Designing a minibinder for a peptidase C39 domain

The target is a peptidase C39 domain-containing protein from a Caldilineaceae bacterium: MPSLNLTHHPQRQGADCLAACAWMALDFVGVHIRYERLLQLLKVRQGSGASFLNLALLESHFNSLSVVIAREYDDPMGLLETYLVNSYPVIASVNTIDLPYWAGEAVDHAVVIAGLDEATLLIYDPWFTAPQTVASIQFESAWMRHTFLYAIITKRA

The starting binder has 84 residues: MSKELEVFRLPAKGLSEEQLEFLRRFVKGDEELLEEAIRRYERSGVDASKLVNFLMRMPELIEFVFFSDDGSFYVVMYVREIYV

Computed backbone of the complex, before any changes:
Amino acid sequence: MPSLNLTHHPQRQGADCLAACAWMALDFVGVHIRYERLLQLLKVRQGSGASFLNLALLESHFNSLSVVIAREYDDPMGLLETYLVNSYPVIASVNTIDLPYWAGEAVDHAVVIAGLDEATLLIYDPWFTAPQTVASIQFESAWMRHTFLYAIITKRA
Amino acid sequence: MSKELEVFRLPAKGLSEEQLEFLRRFVKGDEELLEEAIRRYERSGVDASKLVNFLMRMPELIEFVFFSDDGSFYVVMYVREIYV
């Protein structure tokens, strides 16, 4: 399965991961916004970040957007495949302890999933400046810690 | 951070004996607590067998289980609001 071609937008401050993930997803659907305004819209607080549910505020501010936020207990990896095949990047809430490229650091974090190939995920993690690859079983473990919480940002028809 | 509950009605039909035995370990049998939880937190749209399999991996999320005389388990579980 081919990967989605995201522009990697690293976070600019330590608590900005949700805003950076949102920026990558918005850029992918052709919505352009200044980073500082995105921080304001998502109510990001320096040092504590933002509630993952705050992604829904984008729908309130942009009537052209649809934001789905949900948890997928039934088939989380199949859900990722379905969205990626249909060209929807997936924002996921994870704990980084199960992600090998975090080297044992345990942080509540957001990442964007852009590809899935033979049990390997392509992840745009805003803490880093380049995409990462992770075994899907390791990612599933990291995602399970946050009860498979995810978001999809799309344009309305 | 804040805690949130979700309540799922899981028909016993279609669950394996291992899954049923797992759920029975958490049954507390207080209908008054269940009625309040259903009013506030009931969700639908999950596969019962897959949810039980998830909970067997994460049993600490279970607040309690109630077995109804309609043949269903009601599972009350914690989900937390997550800040990132």

All structures and binding effects here are computed, not measured.

The binder starts across two neighbouring patches. In one, its F8, L51, F54 and M77 gather around target Y73, with target D74 and M144 touched nearby. In the other, binder residues 79 to 84 run from target R71 past the loop at A50 and S51 and end against C17, L18 and H109. Each trial mutates the best design so far, called the parent sequence.

Q: In the first trial, does D47S+V84S make the binder bind the target better?

A: No, it is predicted to bind far worse. In the parent sequence, binder D47 hydrogen-bonds through its backbone to target D74, while V84 nestles among target C17, L18, D108, H109 and A110. The variant cannot be placed reliably, so its contacts are unknown. Losing the nonpolar valine may hurt, but this trial cannot separate the two mutations.

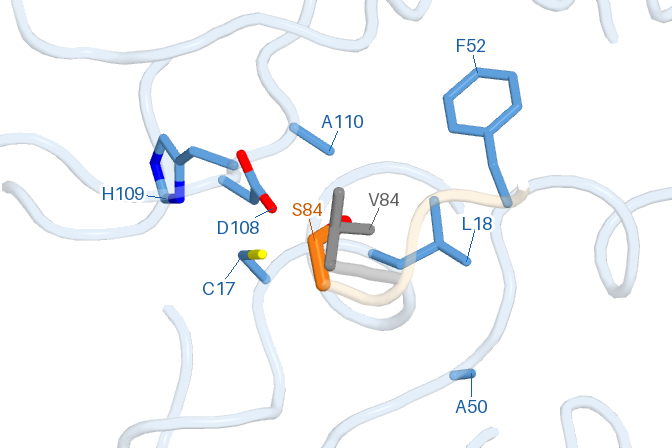
Binder V84S, with the old side chain gray, the new one orange, and target residues including C17, L18 and H109 blue. Only one of the repeated predictions is pictured each time, with dashes for its possible hydrogen bonds; the text follows the consensus of the predictions, so the two can differ.

Q: What verdict would you give L61I?

A: Favourable; predicted binding goes up. This binder loop residue only grazes target T147, whether it is leucine or isoleucine, so the contacts do not explain the gain. L61I enters the parent sequence.

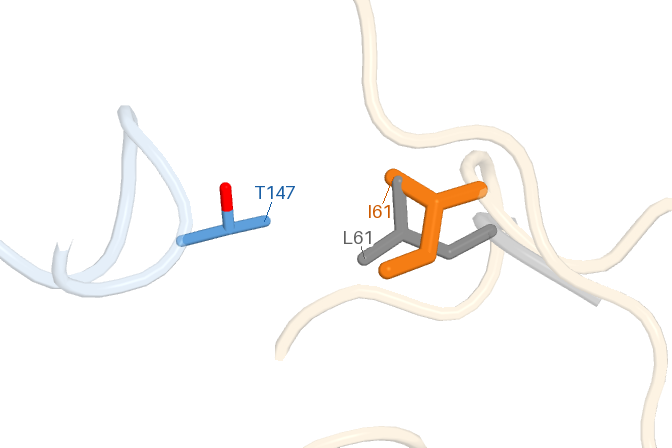
Binder L61I beside target T147.

Q: After D47R+K50R, how well does this binder bind?

A: Better than before, by prediction. Binder loop residue 47 keeps its backbone hydrogen bond to target D74, and as arginine it also rests against that aspartate and forms a salt bridge with it. In the binder's third helix, R50 touches D74 as the lysine does and adds a hydrogen bond to its backbone. Binder V46 also comes against target Y73. Replacing a negative charge with a positive one beside an acid plausibly helps, though the gain belongs to the pair. Both are carried forward.

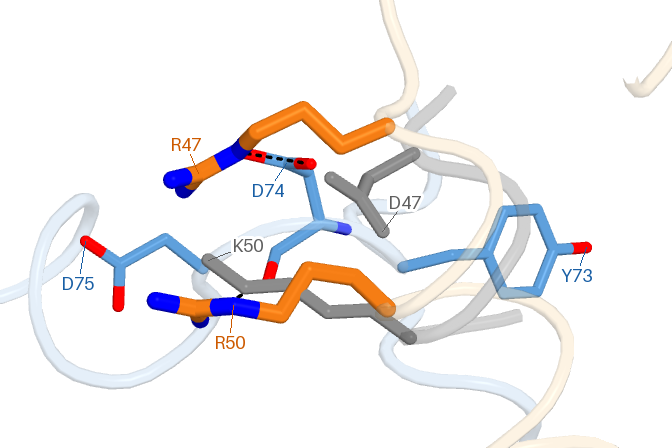
Binder D47R+K50R with target Y73, D74 and D75.

Q: Is V84S on its own an upgrade?

A: No, it is a predicted downgrade. The binder's last residue keeps its backbone hydrogen bond to target A50 and still touches H109, but gives up C17, L18, D108 and A110. Binder V46 also leaves target Y73. Serine is smaller and more polar than valine, and probably fills this partly nonpolar recess poorly. V84 stays.

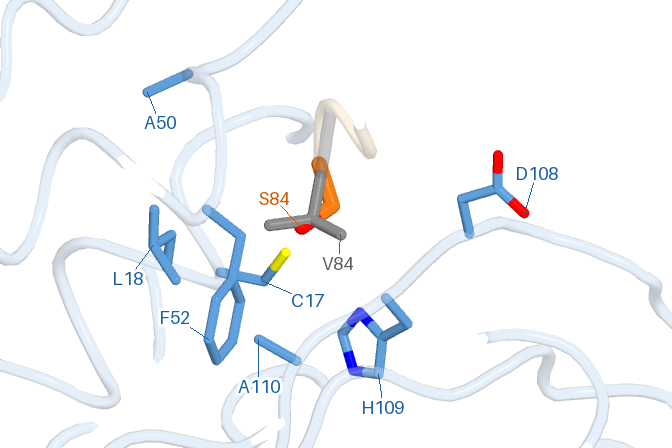
Binder V84S among target C17, L18, A50, D108, H109 and A110.

Q: We need a binder at least as good as the parent sequence. Does E4R+R50N+M58L+Y83Q clear that bar?

A: No, it is predicted to fall far short. E4, on the binder's first strand, forms a salt bridge with target R71, whereas R4 shares that residue's charge and merely brushes target L53. Binder Y83 lies against target A50 and S51, and glutamine trades this packing for a hydrogen bond to the S51 backbone. Binder N50 and L58 keep the contacts with target D74 and M144, respectively. The charge reversal and the lost ring are reasonable suspects, although binder E6 picks up a salt bridge to R71.

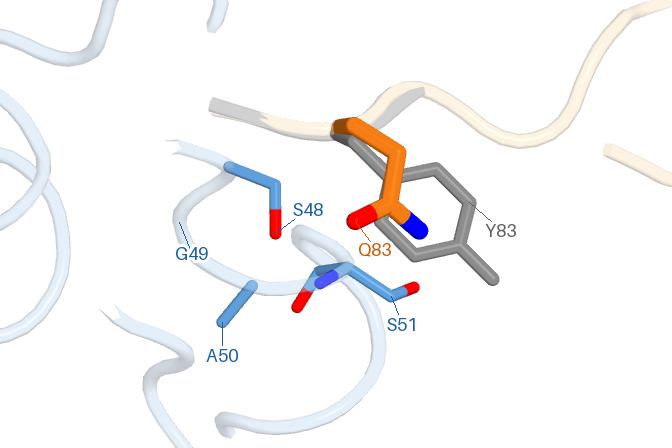
Binder Y83Q beside target S48, G49, A50 and S51.

Q: Does E42V+R43N+F66E+M77I improve binding?

A: Yes, computed binding goes up. Binder loop positions 42 and 43 and strand position 66 make no lasting contact with the target before or after. Position 77, on the third strand, leans on target Y73 both as flexible methionine and as branched isoleucine, a residue well suited to strands. Elsewhere, binder R57 gains a hydrogen bond to target S141, and binder M58 meets target R145. The interface may settle a little differently, but no single mutation can be credited. All four join the parent sequence.

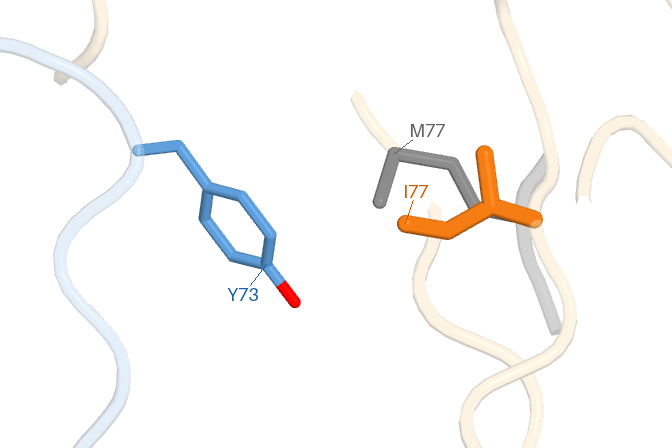
Binder M77I beside target Y73.

Q: What is your verdict on R80K?

A: Strongly unfavourable; predicted binding drops steeply. R80, on the binder's third strand, makes a backbone hydrogen bond to target R71 and a salt bridge with target D108. With lysine, no dependable arrangement of the complex emerges. Since the charge is unchanged, the position seems to need arginine's longer reach or its broad, hydrogen-bonding tip. R80 stays.

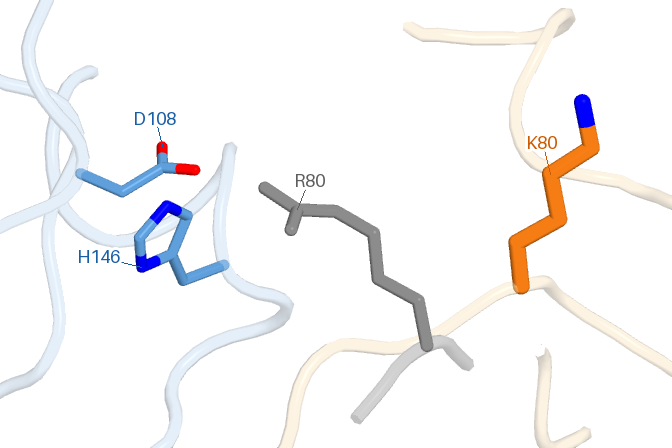
Binder R80K, laid onto the parent's pose, with target D108 and H146.

Q: How well does the binder bind after V79W?

A: Far less well, the prediction says. Valine and tryptophan both contact target R71 from the binder's third strand, so the differences appear elsewhere. Binder R50 loses the salt bridge it has with target D75 in the parent sequence, and binder R57 loses its bond to target S141, while binder M58 gains contact with target T147. Perhaps the bulky ring shifts the binder enough to break distant polar contacts. V79 stays.

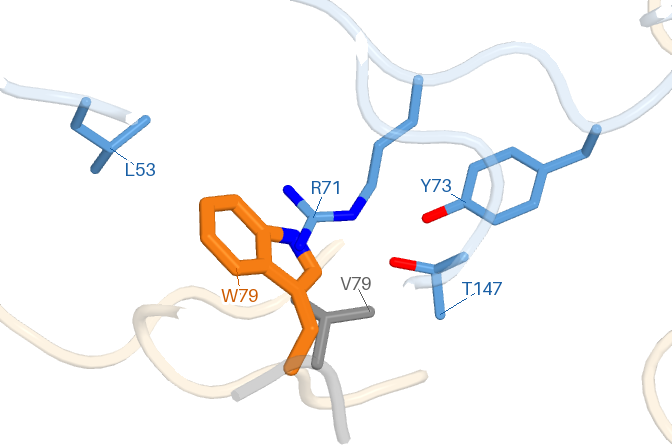
Binder V79W with target L53, R71, Y73 and T147.

Q: Is F8M+R47K+V79Q+R80Y an upgrade?

A: No, it is modelled as a large downgrade. On the binder's first strand, M8 fails to keep the contact that F8 makes with target Y73. Binder K47 still touches target D74 and holds the backbone hydrogen bond, but lacks the salt bridge. Binder Y80 loses the bridge to target D108 and hardly reaches target R71. Binder Q79 does add hydrogen bonds to R71 and Y73, apparently too little to offset these losses and others at binder E6, V46 and R57.

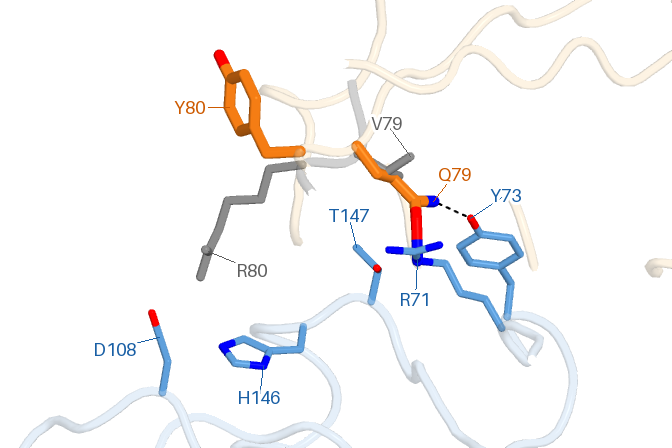
Binder V79Q+R80Y with target R71, Y73, D108 and H146.

Q: Does E6L+F8Q+R47V+E81H at least match the parent sequence?

A: No, its predicted binding falls far below it. In the parent sequence, binder E6 and F8 engage target Y73, R47 pairs with target D74, and E81 hydrogen-bonds to target S51. Leucine and valine cannot make side-chain hydrogen bonds, and glutamine has no aromatic ring, so several supports may fail together. The variant's placement is too uncertain to say which.

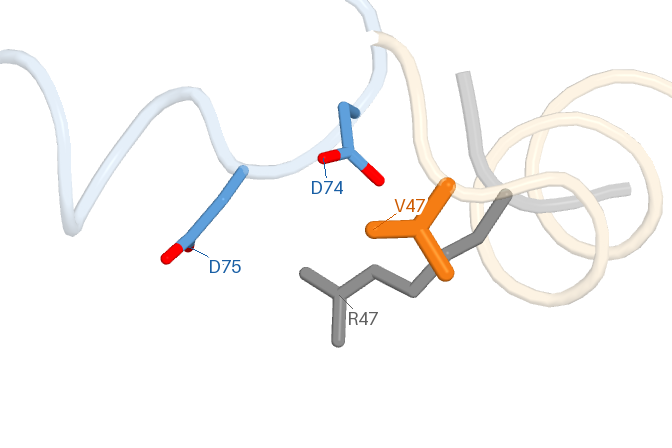
Binder R47V with target D74 and D75.

Q: Does R47H+R57W+E81V+I82H strengthen binding?

A: No, binding is expected to be much weaker. Binder H47 keeps only the backbone bond to target D74. Binder W57 stays against target M144 but loses the hydrogen bond to S141, and binder V81 leaves target S51 for L53. Binder I82 sits against target H146 and L149 and pairs its backbone with that of F52; histidine does neither, only skimming target A50, S51 and D108. A dislodged tail is one likely contributor among several.

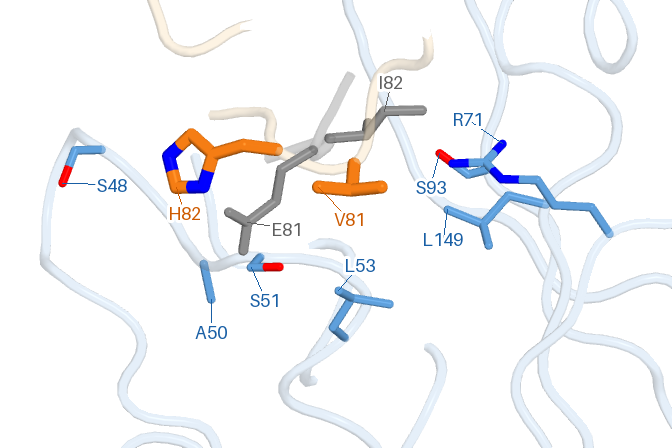
Binder E81V+I82H with target A50, S51, L53 and L149.

Q: How would you judge F8I+R50N?

A: Unfavourable; modelled binding goes down. Binder I8 has no steady hold on target Y73, which suggests, as M8 does, that phenylalanine's ring is what spans the gap. Binder N50 keeps the contacts with target D74 and even adds a hydrogen bond, but this shorter, neutral residue loses the salt bridge to D75. Either loss could account for the decline.

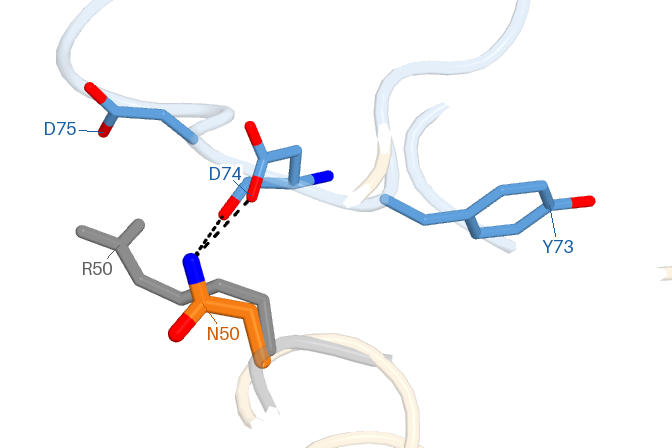
Binder R50N with target Y73, D74 and D75.

Q: After E21A+E31Q+R47N+I82E, how does the binder fare?

A: It is predicted to bind much less well. Binder helix positions 21 and 31 have no stable target contact in either form. Binder N47 scarcely meets target D74, losing both the hydrogen bond and the salt bridge, and V46 slips off target Y73. Binder E82 preserves isoleucine's contacts with target F52, H146 and L149, but brings a negative charge close to D108. Repulsion there may compound the weaker hold on D74.

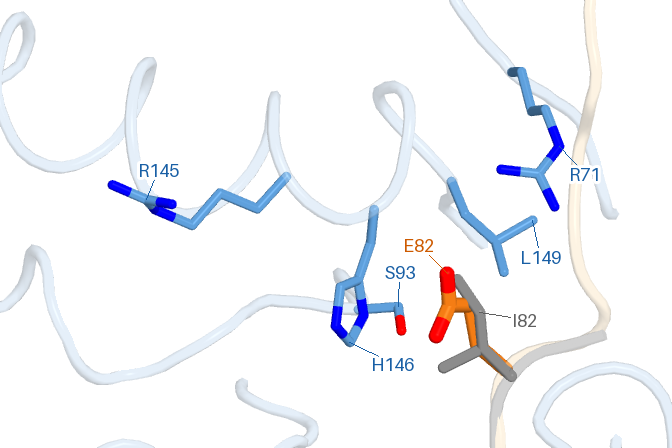
Binder I82E with target R71, S93, H146 and L149.

Q: Would you call V46L+A48S+L55F+I77V an upgrade?

A: No, the prediction is a large downgrade. Binder V46 fits against target Y73 and D74, whereas the longer leucine only grazes D74. Shortening binder I77 to valine removes its contact with Y73 too. Positions 48 and 55, in the binder's third helix, have no regular target contact before or after, though they could affect the fold. Looser packing around Y73 is a plausible explanation.

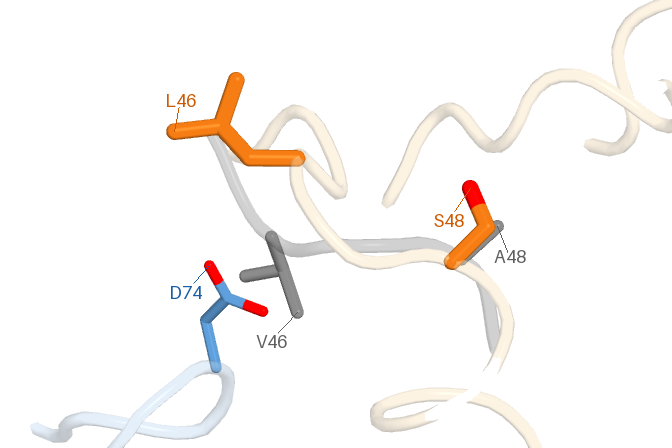
Binder V46L+A48S near target D74, with the old binder laid onto the new pose.

Q: The bar is still the parent sequence. Does R47S clear it?

A: No, it is predicted to fall short. Serine keeps the backbone hydrogen bond to target D74 but cannot form the salt bridge. Binder V46 also loses target Y73, and binder R57 its bond to target S141. This lone mutation supports the inference that the arginine side chain itself helps, through charge pairing and perhaps by steadying other contacts. R47 stays.

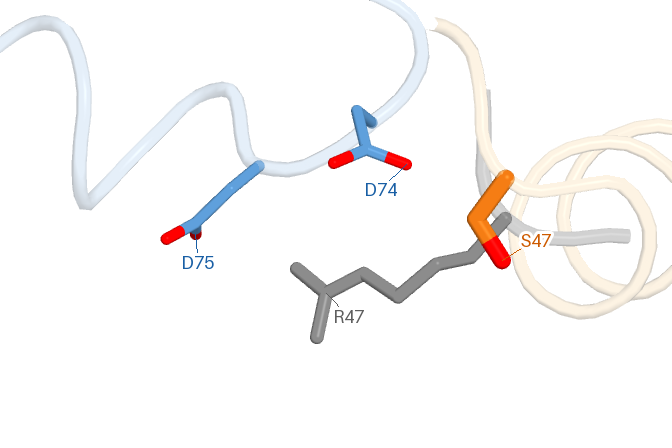
Binder R47S with target D74 and D75.

The best design overall comes from the sixth trial. It carries E42V+R43N+D47R+K50R+L61I+F66E+M77I and is predicted to bind far better than the starting binder.

Its sequence is: MSKELEVFRLPAKGLSEEQLEFLRRFVKGDEELLEEAIRRYVNSGVRASRLVNFLMRMPEIIEFVEFSDDGSFYVVIYVREIYV

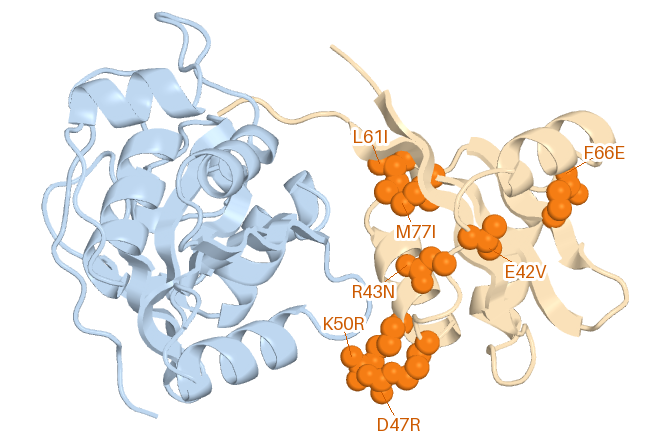
The final complex, with the target pale blue, the binder pale orange, and side chains that differ from the start as orange spheres.

So what does this target want from a binder? The predictions favour arginines facing its aspartates: binder R47 at target D74, R50 at D74 and D75, and R80 at D108. The evidence is most direct at positions 47 and 80, and at 80 even lysine does poorly. Around target Y73, they favour a close nonpolar fit from binder F8, V46, L51, F54 and I77, although none of these is tested alone. Binder F54, R57 and M58 cover target M144, and isoleucine is preferred to leucine at binder position 61 for no evident reason.

Along the binder's tail, the predictions favour compact valine at 79 and nonpolar valine at 84, and, less certainly, hydrogen-bonding E81, nonpolar I82 and aromatic Y83. They argue against tryptophan's bulk at 79, serine at 84, an acid near target D108, and mutations that thin the packing around target Y73.